Engineer: The target is a pyridoxamine 5'-phosphate oxidase family protein from an unclassified Synechococcus.

Its sequence: MSAQEKLKALLEGQPVASLAVLDHGSPAVSLVPFVVQWDPLRFAIVISDLSSHTQALRADPRASLLIHEPPTPGDPRSNHALPRVMVSGKAQFLSRKEAQAQGFEALYRAKYEIAEMILGLADFHFCQITPTGGSFIQGFGQAFRLSGPNLDQLEHLGRS

The starting minibinder, 79 residues long: SEEERRRERDEKLIERIKKLLDYFLYRSKNKDPVSDNDVEVIFTYIEDLLEGPDPDSEDFWSFVRKKFQKVREVARRRQ

This is the structural model for those sequences.
């Protein structure tokens, strides 16, 4: 598999991402379910008004996502170099009509069985994250800077 | 009052966590368990909501402890 194919598989295959936000200027980290769209690459997370990261993103839209593979069971070496993507971006909350029109609602329902129950709750909202940059680490010695509208233009790091 | 607002927020958090846990337990009770992917999502939402309540709310944490024992037993049986 090419590095581009591995990147796409990672972003589409993982059920949750680590989300970093700024809560009154201090970094805060949490886990969120997410969906992706391409052409261009965009993320959507579905988050509750009852959650602190929701209020933080409404006040400051800067966000980062970390998406990584789990360690391989029975292989302790896998803990040393988990394939992972880090994405910097900006958050924008969408109305339900906007999320439907953009296709995020259909993707969320397709990815998660619980989606119908969650979307029936008025306090849950779609929040789009538009990437501004990223990096991809495939393991020891394989690190890339990501660019382009789908973050699929890979430049090796550590040799520049 | 501030005490009333905190109590109302804790009640909303209990209700949301209860809905998520009851969905998980309901599916197991009817022998139609949620997928492993959805288990991860359900508990991701719950864990996030657990950051919100008053840490001194005995009613809230007693509820959480009791429900999570049931959930752990059901989760073990999925293996």
């Amino acid at each position: 598999m090419s590095a581009q194919e591995k990147l796409k598989a990672l972003l589409e295959g993982q059920p949750v991402a680590s989300l970093a936000v700024l809560d009154h200027g201090s970094p805060a980290v949490s886990l969120v379910p997410f969906v992706v769209q391409w052409d261009p690459l965009r993320f959507a997370i579905v988050i509750s008004d009852l959650s602190s990261h929701t209020q933080a993103l409404r006040a400051d839209p800067r966000a980062s996502l970390l998406i990584h593979e789990p360690p391989t069971p029975g292989d302790p070496r896998s803990n040393h170099a988990l394939p992972r993507v880090m994405v910097s971006g900006k958050a924008q909350f969408l109305s339900r009509k906007e999320a439907q029109a953009q296709g995020f609602e259909a993707l969320y329902r397709a990815k998660y069985e619980i989606a119908e129950m969650i979307l029936g709750l008025a306090d849950f909202h779609f929040c789009q994250i538009t990437p501004t940059g990223g990096s991809f680490i495939q393991g020891f010695g394989q690190a890339f800077r990501l660019s382009g509208p789908n973050l699929d233009q890979l430049e090796h790091l550590g040799r520049s | 009052s501030e005490e009333e607002r905190r109590r109302e927020r804790d009640e909303k958090l209990i209700e949301r966590i209860k809905k998520l846990l009851d969905y998980f337990l309901y599916r197991s009770k009817n022998k139609d368990p949620v997928s492993d992917n959805d288990v991860e999502v359900i508990f991701t939402y719950i864990e996030d909501l657990l950051e919100g309540p008053d840490p001194d709310s005995e009613d809230f944490w007693s509820f959480v402890r009791k429900k999570f024992q049931k959930v752990r037993e059901v989760a073990r049986r999925r293996q």

What is the site like?

Analyst: It spans helices, strands and loops. The binder's first helix lies against target L50, M117 and L121, with salt bridges to E113 and D123. Its second helix meets target V16, L31, P33, Y112 and F124. All structures and outcomes here are computed, not measured.

Engineer: Claim: the L20M, D48P variant and the starting design bind the target about equally. True or false?

Analyst: False; it is predicted to bind far worse. Binder L20 originally rests on target M117, and D48 on target H53, but the variant cannot be placed reliably. Proline may disrupt the second helix, though the two edits cannot be separated.

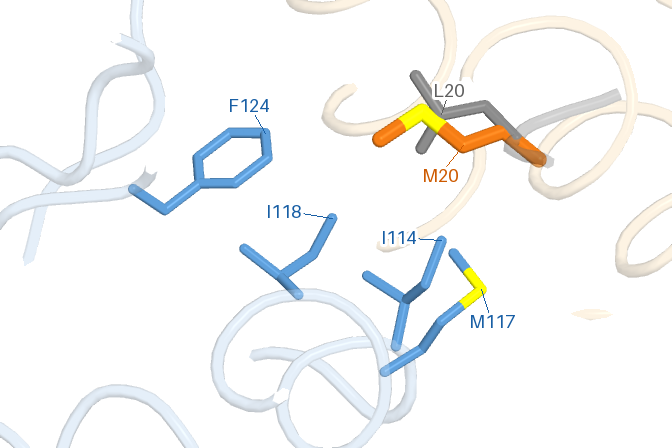
L20M near target I114, M117, I118 and F124, with the old side chain gray, the new one orange and target residues blue. Only one of the repeated predictions is pictured each time, with dashes for its possible hydrogen bonds; the description keeps to bonds found in a majority of the models.

Engineer: Could R9E, V34R, E40Q and L49R give the binder a tighter hold?

Analyst: No, the modelled hold is far looser. Beforehand, binder R9 and V34 graze target L50 and E113, while E40 meets target V16 and L49 meets target L50. Afterwards, no dependable arrangement emerges. Putting charges beside a target leucine is one possible cause.

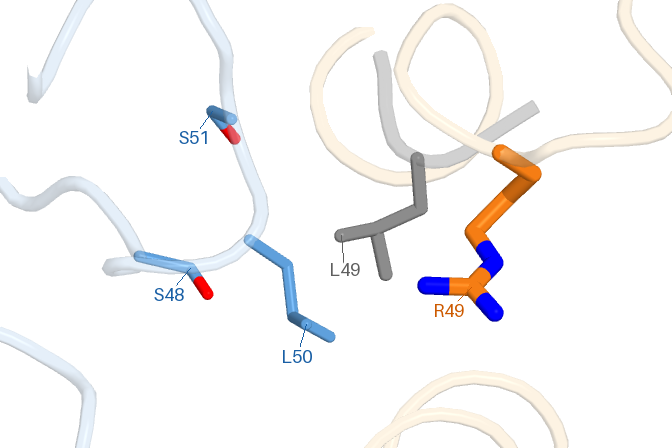
L49R beside target S48, L50 and S51.

Engineer: Is the Y23F, G52N variant a weaker or stronger partner?

Analyst: Stronger, the prediction says, so it becomes the running best. F23, on the first helix, keeps the tyrosine's contact with target I114 but leaves M117. N52, on the second, brushes target L50, S51 and S52, where glycine has no lasting contact. Shedding a hydroxyl near a nonpolar patch could help, as could adding an amide near serines.

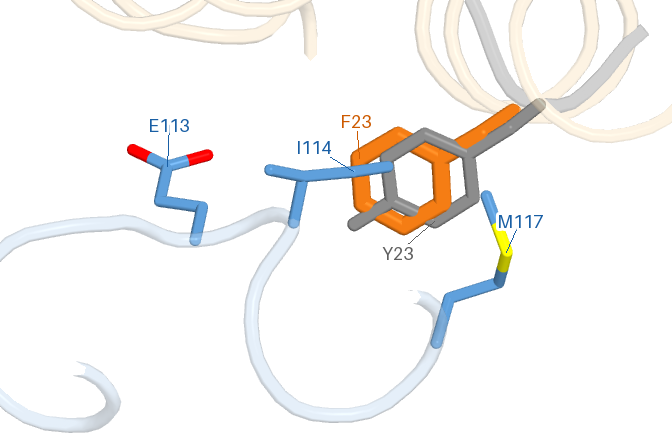
Y23F beside target E113, I114 and M117.

Engineer: Do L49V and N52H reduce the binder's affinity?

Analyst: Yes, predicted affinity falls sharply. Binder L49 lies against target L50, with N52 skimming the same stretch, and the variant has no trustworthy placement. Valine is shorter and less suited to a helix, while histidine is bulkier, so either might spoil this edge.

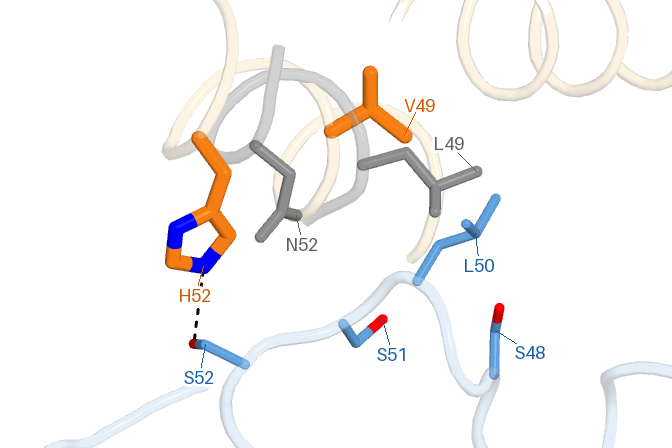
N52H and L49V near target L50, S51 and S52.

Engineer: Claim: the Y45L, D48T variant and the running best bind about equally. True or false?

Analyst: False; computed binding is far worse. Binder Y45, on the second helix, nestles against target P33, I118 and F124 and hydrogen-bonds to target Y108 and the V46 backbone. Leucine retains only P33. T48 also loses the aspartate's hydrogen bond to target S51. The lost reach and polar bonds probably both matter.

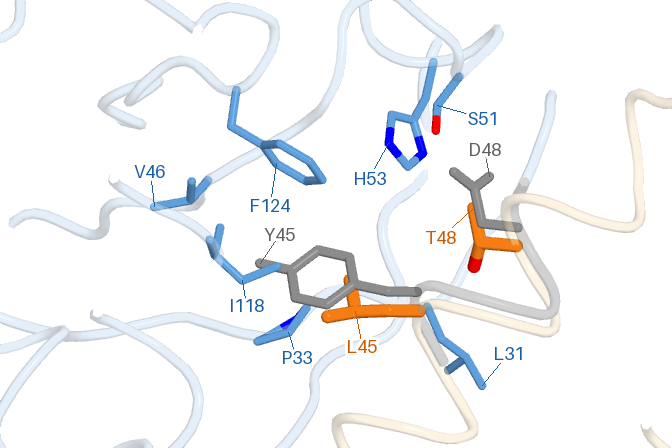
Y45L and D48T among target P33, V46, S51, I118 and F124.

Engineer: Could N37H with T44N tighten the hold?

Analyst: No, a looser hold is expected. Both sit on the second helix. H37 adds target K111 and Y112 to the asparagine's contact with P15, while N44 keeps target L31 but loses V16. Threonine's methyl group may suit those nonpolar neighbours better than an amide.

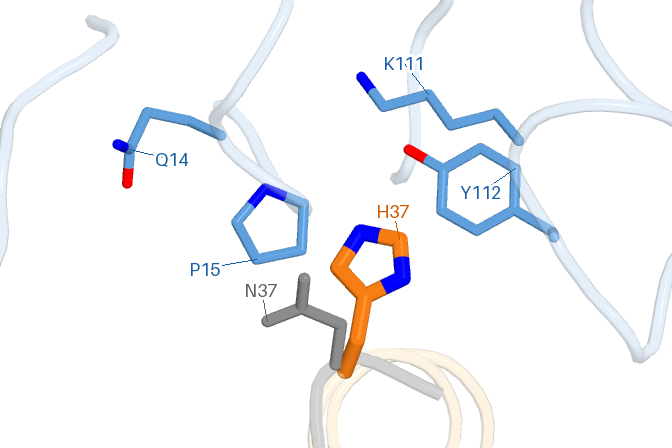
N37H beside target P15, K111 and Y112.

Engineer: Do R16L and T44W make a weaker or stronger partner?

Analyst: Much weaker, by prediction, with no credible bound arrangement. Binder R16 lies on target L121 and forms a salt bridge with D123, which leucine cannot do. Binder T44 fits against target V16 and L31, where tryptophan may be too large.

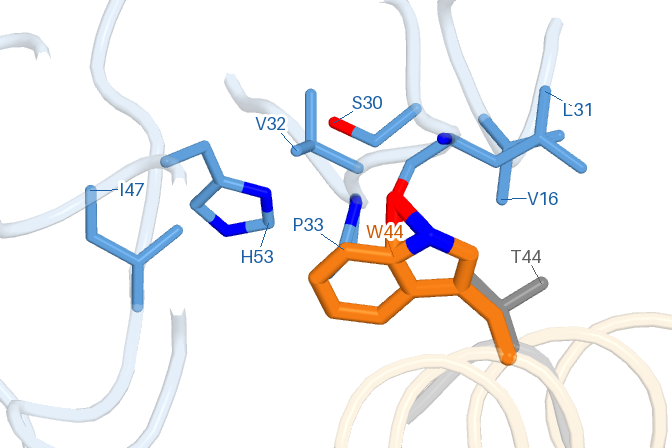
T44W near target V16, L31, V32 and P33.

Engineer: Do L20F and I42L reduce affinity?

Analyst: Yes, they reduce the computed affinity. Binder L20 touches only target M117, whereas F20 also reaches I118, L121 and F124. Binder position 42 stays on target I114. Elsewhere, binder K19 leaves target M117, so the ring may gain its contacts by unsettling its neighbours.

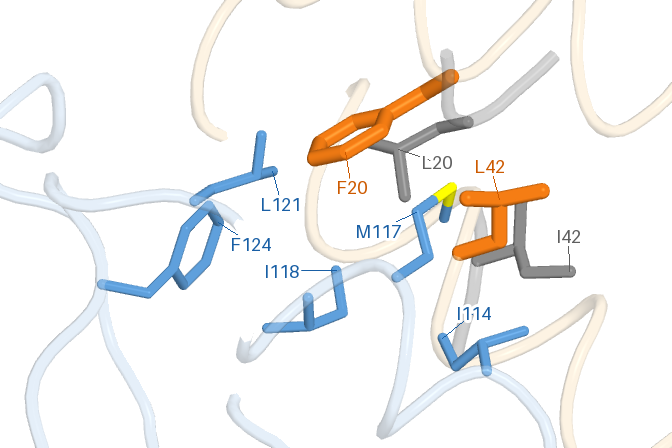
L20F and I42L among target I114, M117, I118, L121 and F124.

Engineer: Claim: the L13R, L20F variant binds about as well as the running best. True or false?

Analyst: False; it is modelled to bind worse. Binder L13 sits against target L50, which arginine only grazes. F20 again spreads beyond target M117 across the hydrophobic patch. Both steps containing it fall behind, suggesting that extra bulk here is unhelpful, although neither isolates it.

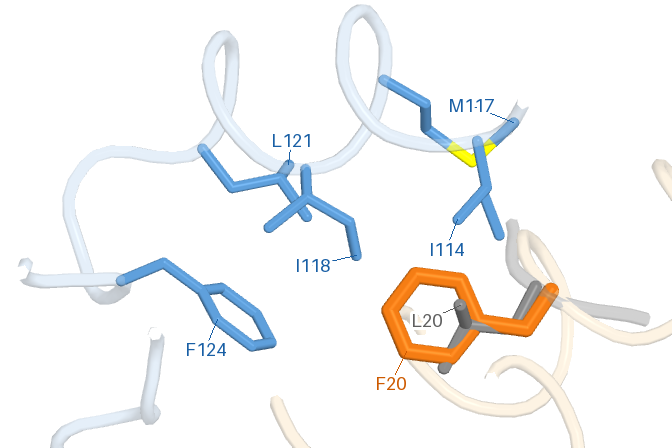
L20F against target I114, M117, I118, L121 and F124.

Engineer: Could N37T and I46V give a tighter hold?

Analyst: Yes, the predicted hold is tighter, and both edits carry forward. Binder position 37 shifts from target P15 to Y112, whose ring may suit threonine's methyl group. Binder position 46 has no stable target contact before or after, so any effect is probably indirect. Its neighbour Y45 regains packing against the target's V46.

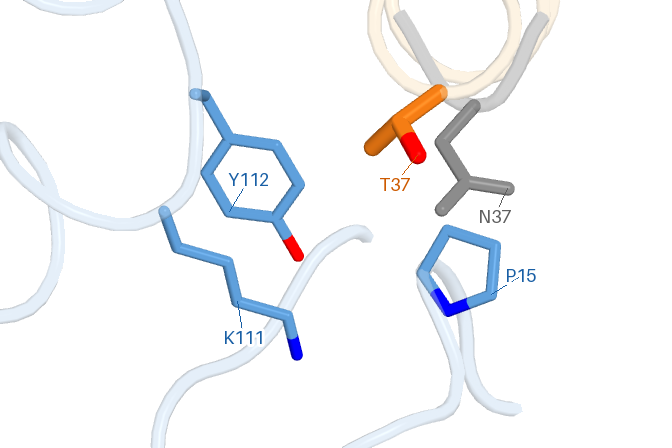
N37T beside target P15, K111 and Y112.

Engineer: Is a variant with R9K, K12R, K19M and V41A a weaker or stronger partner?

Analyst: Stronger, it appears from the prediction, making it the running best. K9 gives up the arginine's hydrogen bond to the target L50 backbone, while R12 stays on that leucine. M19 covers target M117 as well as L121, plausibly a better match than charged lysine. A41 keeps valine's contacts with target P33 and Y112. Its smaller size may let the helix settle, as binder T44 now reaches target V32, but no single edit can take the credit.

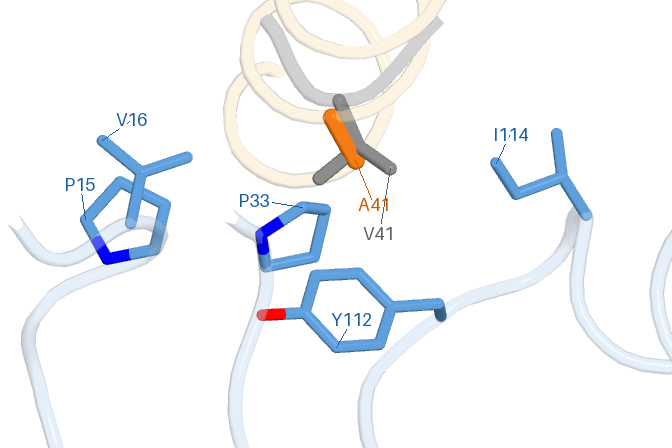
V41A near target P15, P33 and Y112.

Engineer: Do R12K and Y45I reduce affinity?

Analyst: Yes, expected affinity drops. Binder position 12 meets target L50 either way. I45 keeps target P33 and F124 but loses I114, I118 and both of the tyrosine's hydrogen bonds, which makes it the likelier cause.

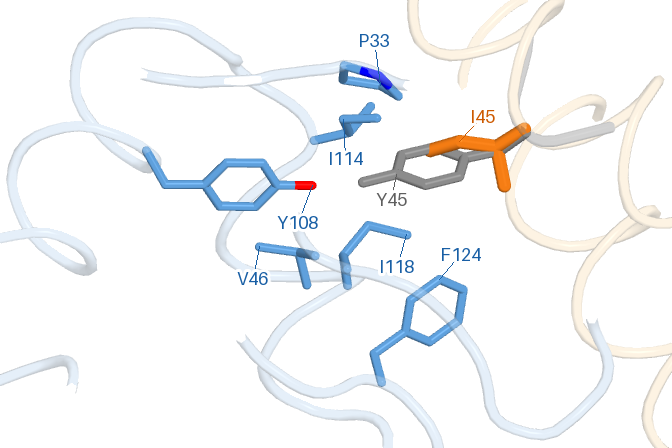
Y45I among target P33, V46, Y108, I118 and F124.

Engineer: Claim: S35W with N52L leaves binding about equal to the running best. True or false?

Analyst: False; predicted binding is far worse, and the binder's placement becomes uncertain. In the running best, loop residue S35 lightly touches target E113, and N52 hydrogen-bonds to the target S52 backbone. A leucine side chain cannot make that bond, and tryptophan may crowd the loop.

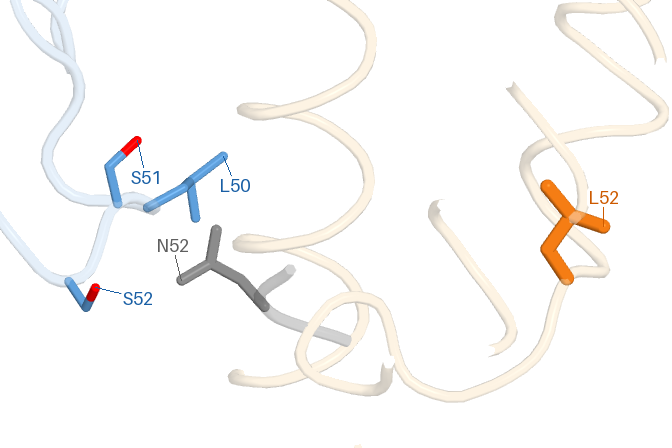
N52L, with the variant laid onto the earlier design's pose, near target L50, S51 and S52.

Engineer: Could K9R, M19Q, L20M and R27E tighten the hold?

Analyst: No, the computed hold is much looser. Along the first helix, position 9 still only skims target L50, and M20 adds target F124 to M117. However, Q19 lets go of target M117 and L121, and E27 loses the salt bridge to target E113. Those losses, perhaps with repulsion between the glutamates, seem to outweigh any gain.

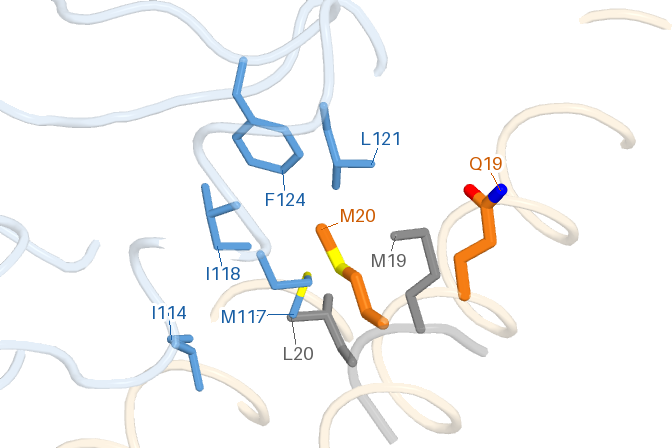
L20M and M19Q near target M117, L121 and F124.

Engineer: Is the F23Q, I42G variant a weaker or stronger partner?

Analyst: Far weaker, as modelled, with no convincing docked position. Binder F23 and I42 both press on target I114, from different helices. These edits remove much of that hydrophobic cover, and glycine may also destabilize the second helix.

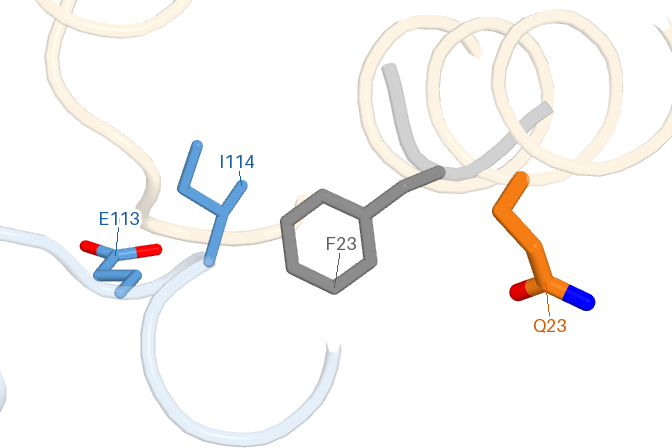
F23Q, with the variant overlaid on the earlier design's pose, beside target E113 and I114.

Engineer: Do L13E, F23M, I42L and T44V reduce affinity?

Analyst: Yes, they greatly reduce predicted affinity. Beforehand, L13 meets target L50, F23 and I42 meet target I114, and T44 meets target V16, L31 and V32. The variant's contacts are too uncertain to explain the result. Glutamate beside a leucine is a suspect, but several modest shape changes could also add up.

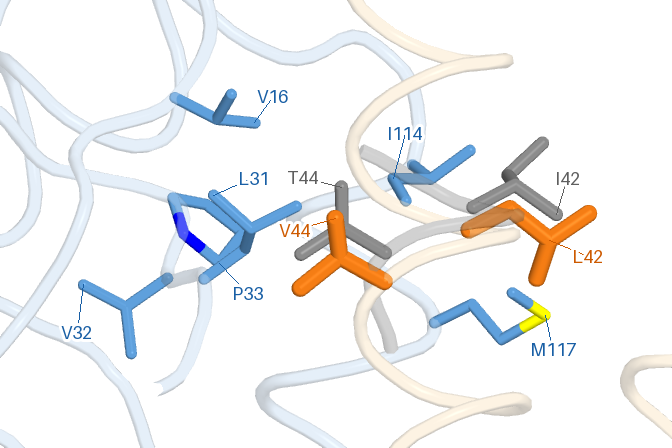
T44V and I42L near target V16, L31, V32 and I114.

Engineer: Claim: the L20W, D48N variant and the running best bind about equally. True or false?

Analyst: False; it is expected to bind far worse. W20 extends from target M117 to I118 and L121, while binder M19 loses both its partners. Where D48 hydrogen-bonds to target S51, N48 does so through its backbone, also bonding to the target L31 backbone and touching H53. The large ring may displace useful packing, though the lost charge could matter too.

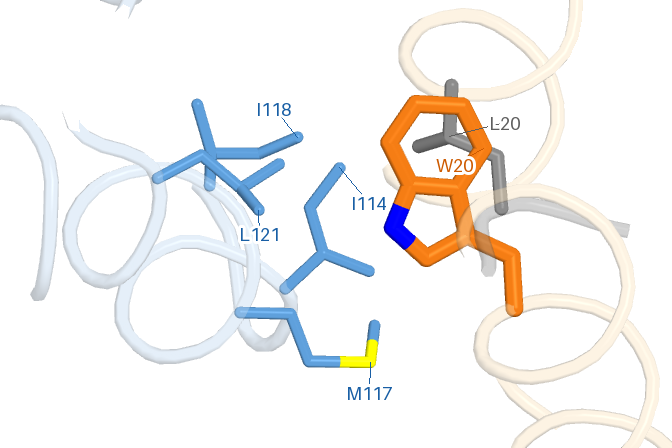
L20W against target I114, M117, I118 and L121.

Engineer: Could L13I, Y45L, N52S and E58D give a tighter hold?

Analyst: No, the modelled hold is looser. I13 stays on target L50, and binder position 58, on the third helix, remains without a lasting contact. Binder position 52 moves its hydrogen bond from the backbone of target S52 to that of L50. L45 retains target P33 and I118 but loses I114, F124 and both hydrogen bonds, again pointing to the tyrosine.

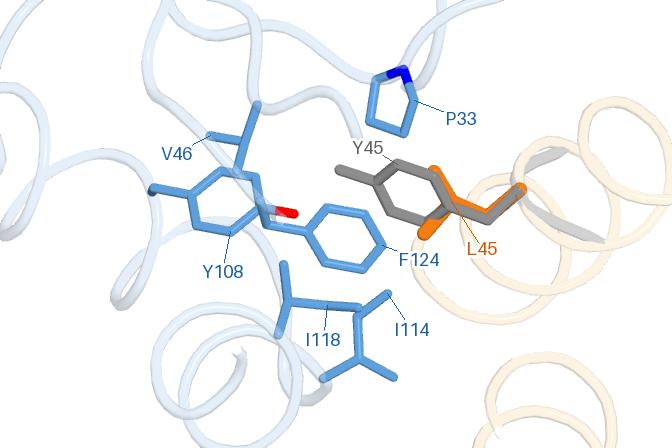
Y45L among target P33, V46, Y108, I118 and F124.

Engineer: Which design comes out best overall?

Analyst: The one carrying R9K, K12R, K19M, Y23F, N37T, V41A, I46V and G52N. It is predicted to bind far better than the start, with a confidently modelled interface.

Its sequence: SEEERRREKDERLIERIKMLLDFFLYRSKNKDPVSDTDVEAIFTYVEDLLENPDPDSEDFWSFVRKKFQKVREVARRRQ

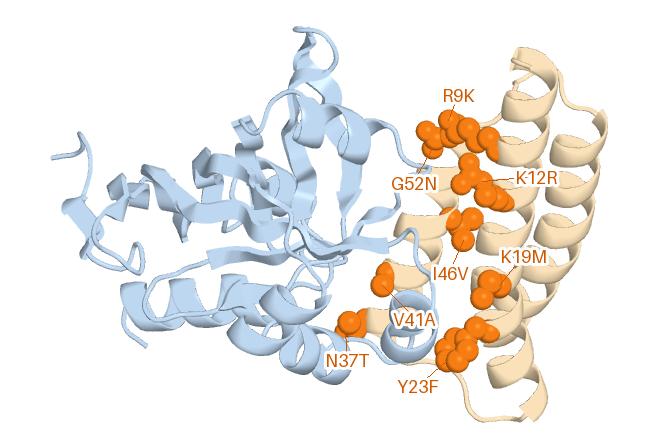
The whole final complex, with the target pale blue, the binder pale orange and side chains that differ from the start as orange spheres.

Engineer: What does this target want from a binder?

Analyst: The predictions favor tyrosine at binder position 45, with its ring among target P33, I114, I118 and F124 and its hydroxyl bonded to target Y108 and the V46 backbone. They favor nonpolar M19, L20, F23 and I42 on the binder covering target I114, M117 and L121, and binder L13 against target L50. Along the second helix, compact T37, A41 and T44 are preferred.

Around that core, the favored design keeps polar links: salt bridges from binder R16 and R27 to target D123 and E113, and hydrogen bonds from binder D38 to the target E113 and I114 backbone, D48 to target S51, and N52 to the target S52 backbone.

Because every step combines edits, each preference is an inference. With that limit, the predictions argue against aliphatic replacements for binder Y45, large rings at 20 or 44, charges at 13, removing either salt bridge, and proline or glycine within the second helix. They favor side chains that fit alongside their neighbours over those that simply touch more of the target.